# Side-chain replacements in a nanobody against a Planctomycetota polymerase nucleotidyl transferase domain-containing protein

The target was a polymerase nucleotidyl transferase domain-containing protein from Planctomycetota.

Target sequence: MPPLTEYKLLPEGVCTLTLAQVERLFGSFQRSDRRVKLYQQLSEYVTELRQAKLNVSLIVNGSFVMPAVDDPEDIDLILVLPRDWDSQADVRPFEYNLLSKRAIKRKYGFDVFVVRDGSPEEREWIAFFTQINVKWCQPPHDLPIDCKKGLVRITL

Starting nanobody (VHH), numbered sequentially along the chain: EVQLVESGGGLVQPGGSLRLSCTTSTSLSDIDLMGWYRQAPGKQRELVASIISNGSQNYADSMKGRFTISRDNARNTVFLEMNNLTTEDTAVYYCNAKLSTDDILPSSYWGQGTQVTVSS

Co-folded model of the target and the binder:
Amino acid sequence: MPPLTEYKLLPEGVCTLTLAQVERLFGSFQRSDRRVKLYQQLSEYVTELRQAKLNVSLIVNGSFVMPAVDDPEDIDLILVLPRDWDSQADVRPFEYNLLSKRAIKRKYGFDVFVVRDGSPEEREWIAFFTQINVKWCQPPHDLPIDCKKGLVRITL
Amino acid sequence: EVQLVESGGGLVQPGGSLRLSCTTSTSLSDIDLMGWYRQAPGKQRELVASIISNGSQNYADSMKGRFTISRDNARNTVFLEMNNLTTEDTAVYYCNAKLSTDDILPSSYWGQGTQVTVSS
């Protein structure tokens, strides 16, 4: 398990965790009923991605990956497609339902931002989510205004 | 197709302020990421600020504290308020929108840009 910073945040960067580690760190019942529900939804989505044998990874973001937050609002995901993803290839309906922003939001409630591995868009979204939302810099949370956090990758 | 129209650029003295506007042809709720970028002559285009649908914001480190990005969903408009401008802020400022619509990968749309010149 990665050591937290003095502000109880993941260290800046993208660390790879298993679903079991994500459950223990962010999805445990002892923290919040909302965390248990959010983790269950994430676990269902990851399971379906694995069953479909899609060669993708997920970067998990937002207040869900901030261990000190008792009731995270939601989970934000970066869905990372292979570098060589063929945008012109036919996608089967079940694959579309697992990769489409609208379909994922409807079924699992996640906000998803889709990128190619190694693309400028991936770097831009990682930078976006590495910054702490200004609400956490206000009382009673009082994180430093220039504070940054780490993100979590789940490899399928 | 999404159309983006920037306005609000112009000539301003050092220490001055400007507000740029970017109006979109589609609802802001359908756009994954709205951003302001700038490009000075001979330089690479660089991110200034960006904002997503829930209001979360991102700034390039050198812009923090001076520039503010905001959105008005009712008017389909994103703003960039620029304060304490210096000659180094002289550039063409571009609005960018990224959205997926029916595609899995989002498409990127750019406005034509608006010139900001900071000069005595």
């Amino acid at each position: 398990m990665p050591p937290l910073t003095e502000y109880k945040l993941l260290p800046e960067g993208v660390c790879t965790l298993t679903l079991a580690q994500v459950e223990r760190l962010f999805g445990s019942f002892q923290r919040s009923d909302r965390r248990v529900k959010l983790y269950q939804q994430l676990s269902e989505y990851v399971t379906e991605l694995r069953q479909a044998k899609l060669n993708v990874s997920l970067i998990v973001n937002g207040s869900f990956v901030m261990p000190a937050v008792d009731d995270p609002e939601d989970i934000d995901l970066i869905l990372v497609l292979p570098r060589d993803w063929d945008s012109q290839a036919d996608v089967r309906p079940f694959e579309y339902n697992l990769l489409s922003k609208r379909a994922i939001k409807r079924k699992y409630g996640f906000d998803v931002f889709v990128v190619r591995d190694g693309s400028p868009e991936e770097r831009e979204w990682i930078a976006f989510f590495t910054q702490i939302n200004v609400k956490w810099c206000q009382p009673p949370h009082d994180l430093p205004i220039d504070c940054k956090k780490g993100l979590v990758r789940i490899t399928l | 197709e999404v159309q983006l129209v920037e306005s609000g650029g112009g000539l301003v003295q050092p220490g001055g302020s400007l507000r740029l506007s970017c109006t979109t042809s589609t609802s802001l709720s359908d756009i994954d990421l709205m951003g302001w970028y700038r490009q000075a002559p001979g330089k690479q285009r660089e991110l200034v600020a960006s904002i997503i649908s829930n209001g979360s914001q991102n700034y390039a480190d050198s812009m923090k504290g001076r520039f503010t990005i905001s959105r008005d969903n009712a008017r389909n408009t994103v703003f960039l308020e620029m304060n304490n401008l210096t000659t180094e802020d002289t550039a063409v400022y571009y609005c960018n929108a990224k959205l997926s619509t029916d595609d899995i990968l989002p498409s990127s749309y750019w406005g034509q840009g608006t010139q900001v010149t900071v000069s005595s």

All structures and binding outcomes described here were computed, not measured.

## Trial 1

The binder received I51V/I104F. In CDR2, I51 had grazed target F128, while I104 in CDR3 had rested against target V91, Y96 and L99. Predicted status of I51V/I104F: affinity diminished versus the starting sequence, which remained the working design.

V51 made no steady contact. F104 kept its predecessor's partners and added target S100, but binder D102 lost its backbone hydrogen bond to target Y96, and binder L105 left target V114. The larger ring may have displaced its loop neighbours.

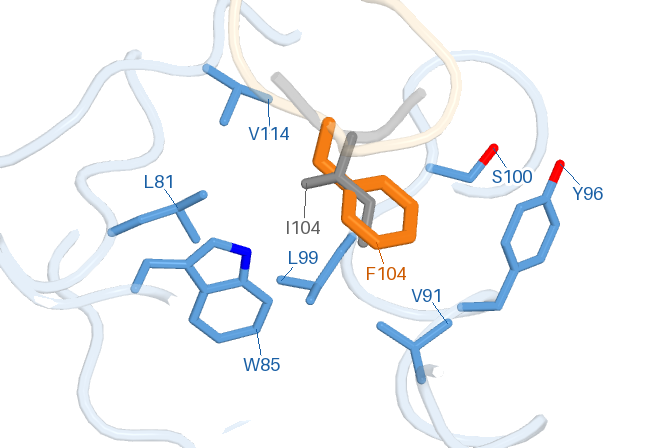
I104F near target V91, Y96 and L99, with the old side chain gray, the new one orange and target residues blue. Here and below, any dashes link polar atoms that lie close in one sampled model; the text goes by what most predictions agree on, which may be fewer bonds.

## Trial 2

L33P/I104W altered binder L33 in CDR1, which had lain against target W125 and F128, and I104, beside target V91, Y96 and L99. For this variant, predicted affinity declined sharply, and it was set aside.

No reliable pose emerged. Proline may have distorted CDR1, or tryptophan may have been too bulky for the patch that accommodated isoleucine.

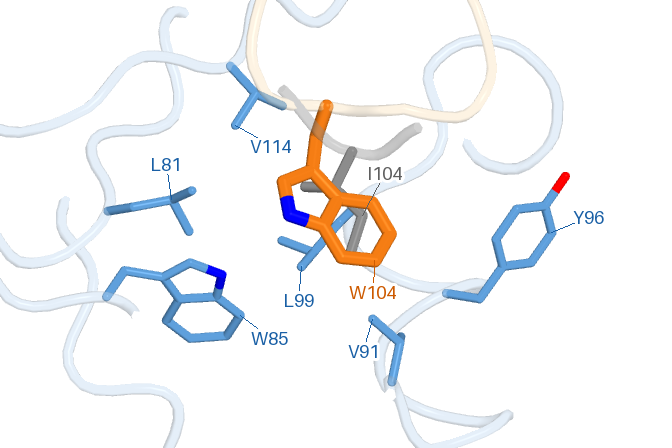
I104W with target W85, V91, Y96 and L99.

## Trial 3

I104V/L105E shortened binder I104, next to target V91, Y96 and L99, and replaced L105, which had contacted target L81, V114, V115 and R116. With this pair, modelled affinity fell far below that of the working design.

The binder could not be placed with confidence. A carboxylate is costly to bury and probably suited this largely nonpolar surface poorly, despite the nearby target R116, although the smaller valine may also have contributed.

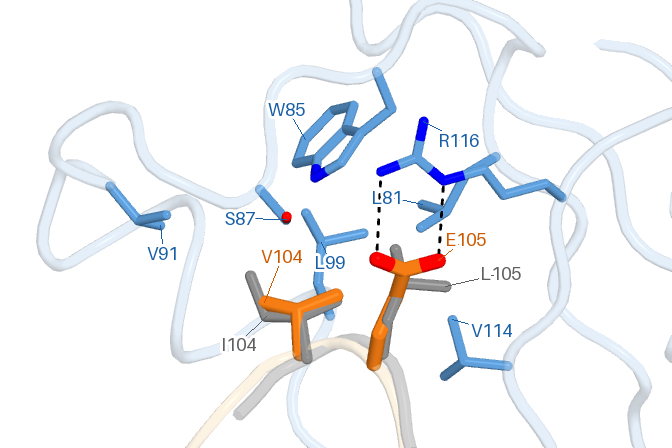
I104V/L105E with target L81, V91, V114 and R116.

## Trial 4

In S56A/N58E/L105D, binder S56 and N58 had both touched target F128, N58 had hydrogen-bonded to target Q131, and L105 had covered target L81 and V114 through R116. Predicted status: affinity greatly diminished versus the working design.

Again there was no dependable pose. A second acid at binder position 105 fitted a preference for nonpolar side chains there, but its effect could not be separated from the CDR2 changes.

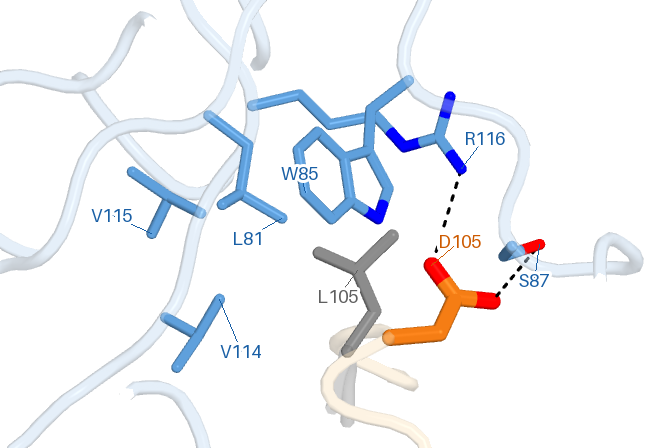
L105D with target L81, V114, V115 and R116.

## Trial 5

T101S/D102N changed CDR3, where T101 had lacked a steady contact and D102 had made a backbone hydrogen bond to target Y96. For this variant, predicted affinity improved, and it became the working design.

N102 kept that bond and added one to target R102, which binder S101 also brushed. The extra hydrogen bond may explain the gain, although neither replacement was tested alone.

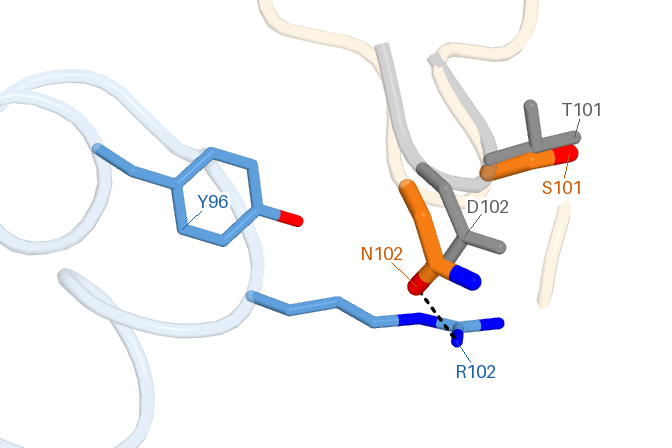
T101S/D102N with target Y96 and R102.

## Trial 6

S56Y/N102F introduced two aromatic rings. Binder S56 had touched target F128 and hydrogen-bonded to N133, while binder N102 had bonded to target Y96 and R102. With these replacements, computed affinity fell steeply, and neither was kept.

Y56 only leaned on target N133, and F102 scarcely reached target Y96. All three hydrogen bonds disappeared, suggesting that the rings were poor substitutes for small polar groups.

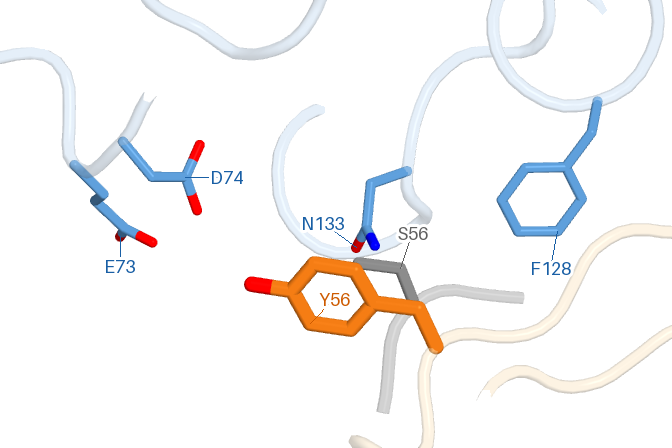
S56Y with target E73, D74, F128 and N133.

## Trial 7

I51V/N102G/L105Y altered binder I51, at the edge of target F128; N102, bonded to target Y96 and R102; and L105, on target L81 and V114 through R116. Predicted status: affinity much diminished versus the working design.

V51 had no stable partner, and G102 made backbone bonds to target Y96 and S100 but none to R102. Y105 lay against target L81, W85 and S87, hydrogen-bonding to W85. Its departure from the target V114 strand may have been costly, as may the binder's lost bonds to target Q131 and K148.

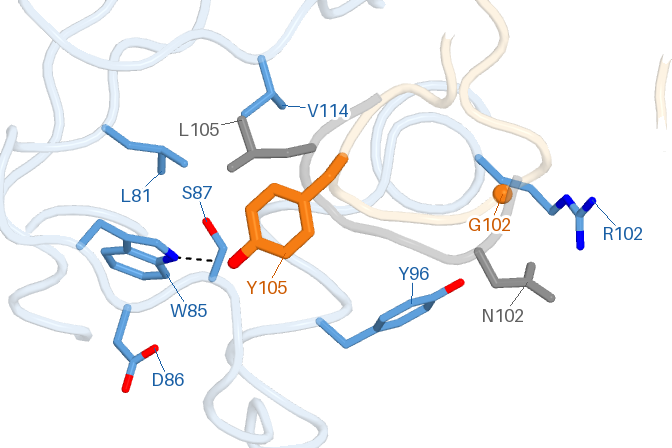
N102G/L105Y with target L81, W85, S87, Y96 and R102.

## Trial 8

N58R/K98I/P106Q spanned CDR2 and CDR3. Binder N58 had contacted target F128 and Q131, K98 had formed a salt bridge with target E124, and P106 had only skimmed target V114. For this variant, modelled affinity improved, and all three replacements were carried forward.

R58 hydrogen-bonded to the backbone of target F128 and Q131 and extended along I132 and N133. Binder I98 rested on target E121 and E124. Binder Q106 lay against target F113 through V115 and E121, pairing backbone to backbone with V114 and hydrogen-bonding to W125. Unlike proline, glutamine has a backbone NH to offer a strand, which plausibly helped. Binder D32 also gained a salt bridge to target K101, and no single replacement could be credited.

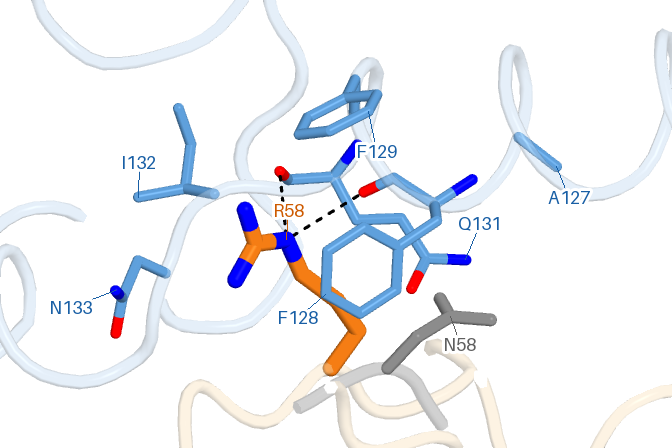
N58R with target F128, Q131, I132 and N133.

## Trial 9

R58Y/Q106N replaced the binder arginine bonded to the backbone of target F128 and Q131, and the glutamine lying along target F113 through V115. With this pair, predicted affinity fell below that of the working design.

Y58 touched target F128 and Q131 without hydrogen bonds. N106 kept the bonds to target V114 and W125 but lost the packing along the strand. Arginine's hydrogen bonding, glutamine's extra length, or both probably mattered.

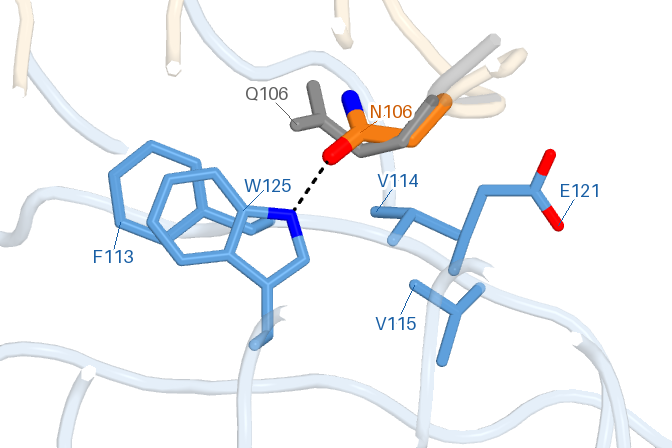
Q106N with target F113, V114, V115, E121 and W125.

## Trial 10

In Q57T/S100A/D103G, binder Q57 had lightly touched target I132 through V134, and binder S100 had grazed target K101. Binder D103 had hydrogen-bonded to target Y96, S100, K101 and R102. Predicted status: affinity roughly retained from the working design, which was left unchanged.

T57 made a backbone bond to target Q131, A100 had no steady partner, and G103 kept only the backbone bond to target K101. The aspartate's other bonds may have been worth little more than bonds to water.

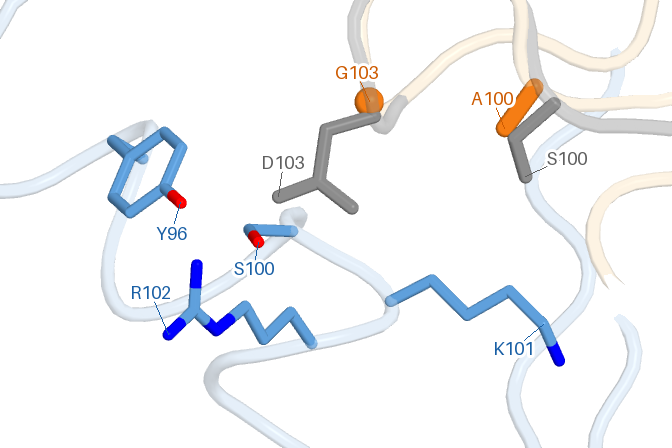
Binder S100A/D103G with target Y96, S100, K101 and R102.

## Trial 11

Y59M/Q106I changed binder Y59, which had rested on target V134, and Q106, which had packed along the target strand and bonded to V114 and W125. For this variant, computed affinity declined sharply, and the working design stood.

M59 made only glancing contacts. I106 still touched target V114, V115 and E121 but formed neither hydrogen bond. Together with trial 9, this suggested that position 106 benefited from both reach and a polar tip.

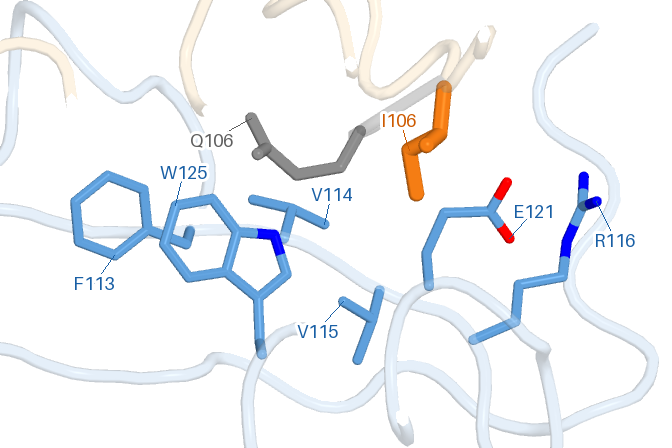
Q106I with target V114, V115, E121 and W125.

## Trial 12

D32H/S107G replaced binder D32, salt-bridged to target K101 and set against F113 and W125, and binder S107, marginally in contact with target E121. With these replacements, expected affinity fell far below that of the working design.

No trustworthy pose was obtained. Histidine removed the negative charge facing the target lysine, and glycine may have loosened CDR3; either could explain the loss.

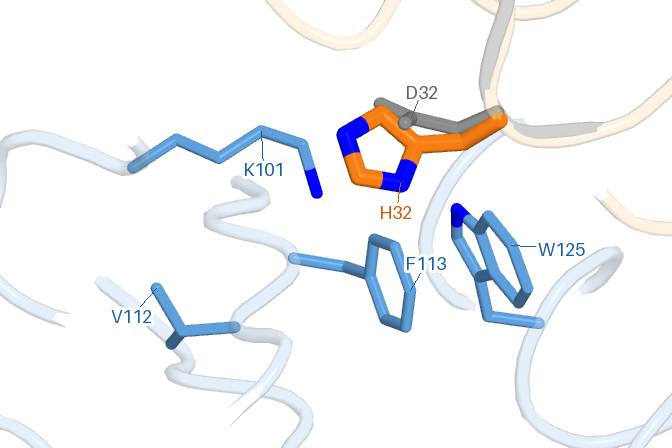
D32H laid onto the earlier design's pose, with target K101, F113 and W125.

## Trial 13

S56V/S100W altered two binder serines: S56, hydrogen-bonded to target N133, and S100, just within reach of target K101. Predicted status: affinity greatly diminished versus the working design.

V56 touched target F128 but lost the hydrogen bond, and W100 pressed against target K101 and V114. Binder D32 lost its packing on target K101, and binder R58 traded its bonds to the target backbone for a salt bridge with E124. Crowding by tryptophan and loss of the hydroxyl at position 56 were both plausible causes.

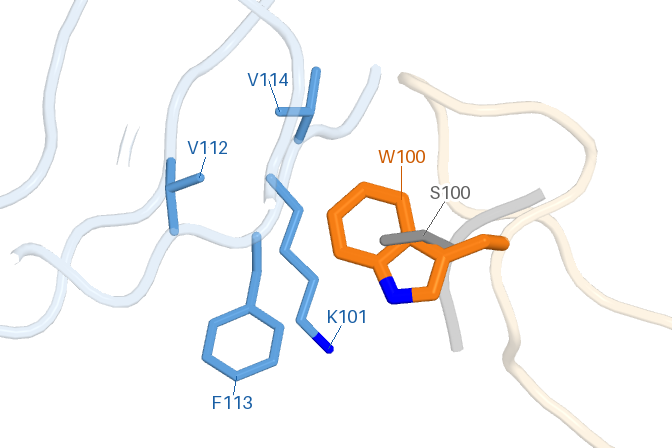
Binder S100W with target K101, V112, F113 and V114.

## Trial 14

L33M/S107V changed binder L33, on target W125 and F128, and S107, at the fringe of target E121. For this variant, predicted affinity improved, making it the working design.

M33 and V107 had the same partners as before, so their contacts did not explain the gain. Flexible methionine may have fitted the aromatic pair more closely, or valine may have favored an extended CDR3 backbone. Binder S56 regained target F128, while binder R58 moved from the target backbone to a salt bridge with E124, a shift also seen in trial 13 and thus insufficient alone.

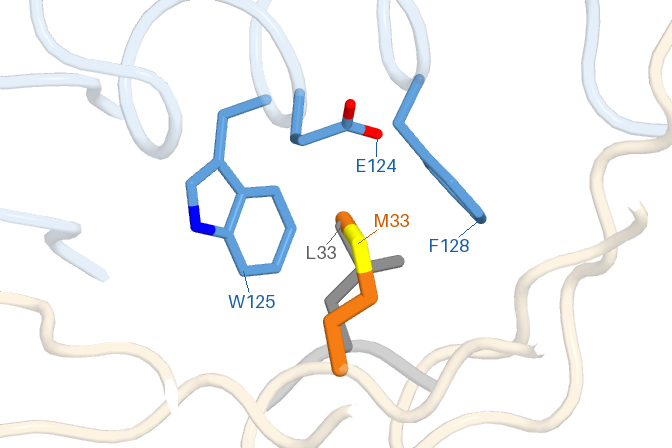
L33M with target E124, W125 and F128.

## Trial 15

S56Y/R58P/D103S replaced binder S56, on target F128 and N133; R58, salt-bridged to target E124; and D103, bonded to target Y96 and S100 through R102. With this set, modelled affinity fell, and it was not adopted.

Y56 had no steady contact, P58 made only a backbone bond to target V134, and S103 touched the target lightly. Because D103 had seemed dispensable in trial 10, the lost CDR2 contacts were the likelier cause.

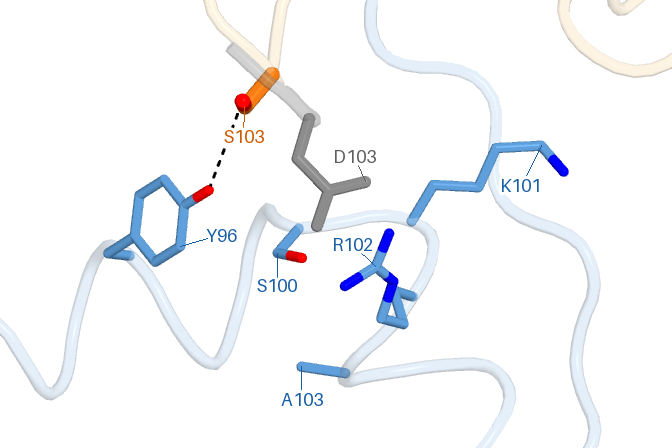
D103S with target Y96, S100, K101 and R102.

## Trial 16

S100A/D103G revisited binder S100, which had grazed target K101, and D103, with its bonds to target Y96 and S100 through R102. Predicted status: affinity approximately retained, with the working design unchanged.

A100 had no lasting contact, and G103 preserved only the backbone bond to target K101. As in trial 10, the aspartate side chain appeared to add little despite its many contacts.

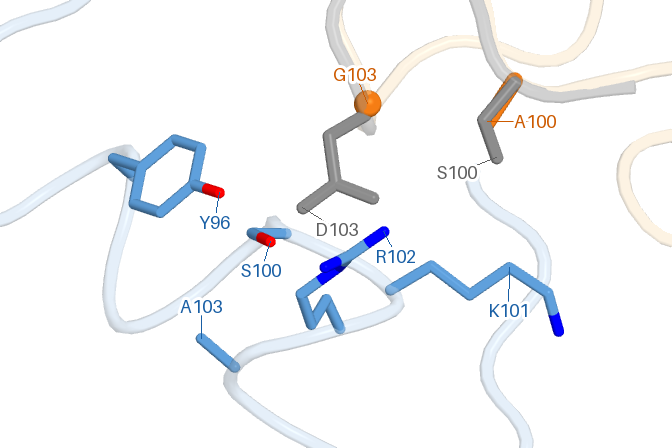
Binder S100A/D103G with target Y96 and S100 through A103.

## Trial 17

I52L/S100G altered binder I52, against target W125 and F128, and binder S100, loosely beside target K101. For this variant, computed affinity held about steady, and the working design was kept.

L52 contacted the same two rings, while G100 had no steady partner. A similarly sized aliphatic side chain apparently served about as well on this aromatic surface.

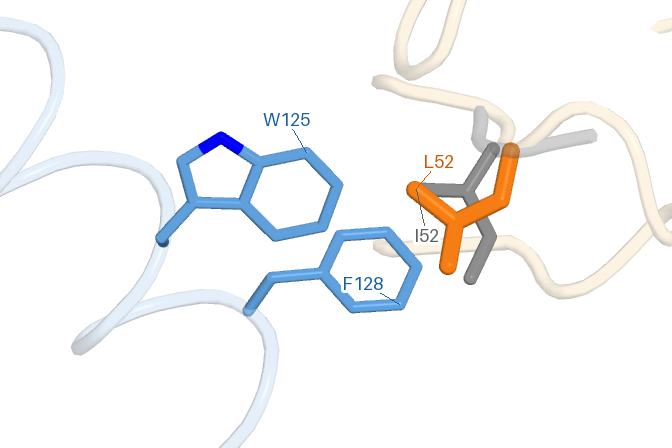
I52L with target W125 and F128.

## Trial 18

S100R/S108N replaced binder S100, which had brushed target K101, and S108, hydrogen-bonded to target E121. With this pair, predicted affinity fell below that of the working design.

R100 bonded to the backbone of target L99 and V112 and lay against K101. N108 kept target E121 and added a bond to E124. However, binder R58 lost its salt bridge, and binder S56 left target F128. A bulky cation beside the target lysine may have cost more than the new bonds returned.

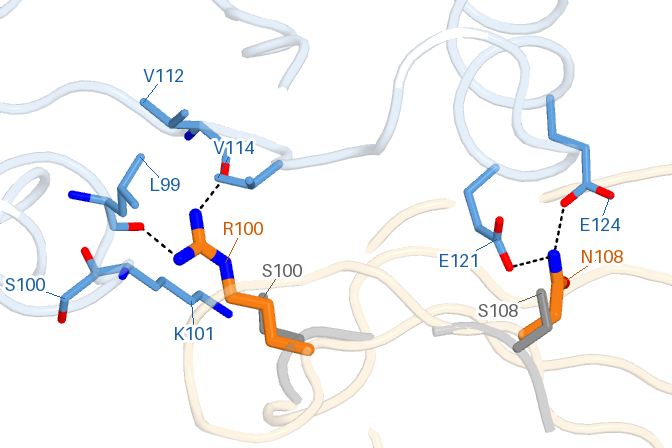
Binder S100R/S108N with target L99, K101, V112, E121 and E124.

## Final design and target preferences

The best design came from trial 14 and carried L33M/N58R/K98I/T101S/D102N/P106Q/S107V. Its predicted binding was far better than that of the start, and its interface was modelled with confidence.

Final sequence: EVQLVESGGGLVQPGGSLRLSCTTSTSLSDIDMMGWYRQAPGKQRELVASIISNGSQRYADSMKGRFTISRDNARNTVFLEMNNLTTEDTAVYYCNAILSSNDILQVSYWGQGTQVTVSS

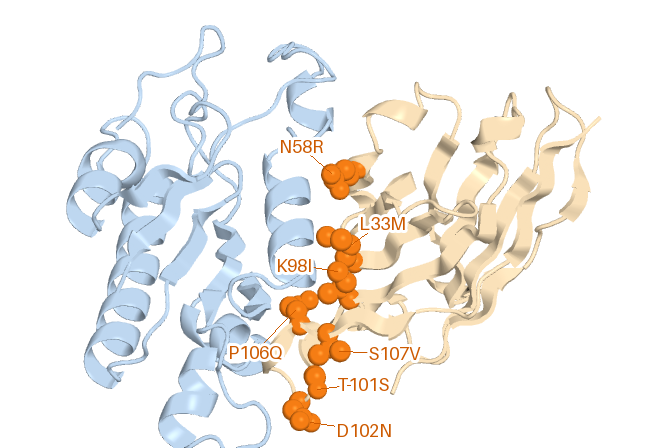
The whole final complex, with the target pale blue, the binder pale orange and side chains that differ from the start as orange spheres.

The predictions favored a binder covering the target's E121 to F128 helix and F113 to R116 strand, although replacements came in groups and preferences at single positions remain inferences. On the helix, nonpolar binder M33 and I52 (or leucine) covered target W125 and F128. Binder Y37, R58 and I98 surrounded target E124, and the small polar S56 and S108 bonded to target N133 and E121, respectively. Around the strand, the models favored aliphatic side chains at binder positions 104 and 105, glutamine at 106 for both packing and hydrogen bonds, and an acid at 32 facing target K101. Small neutral polar residues suited binder positions 101 and 102, while 103 tolerated glycine.

The predictions disfavored variants with aromatic rings at binder positions 56, 102, 104 or 105, acids at 105, proline at 33 or 58, or bulky side chains at 100, as well as those that gave up D32, R58 or Q106.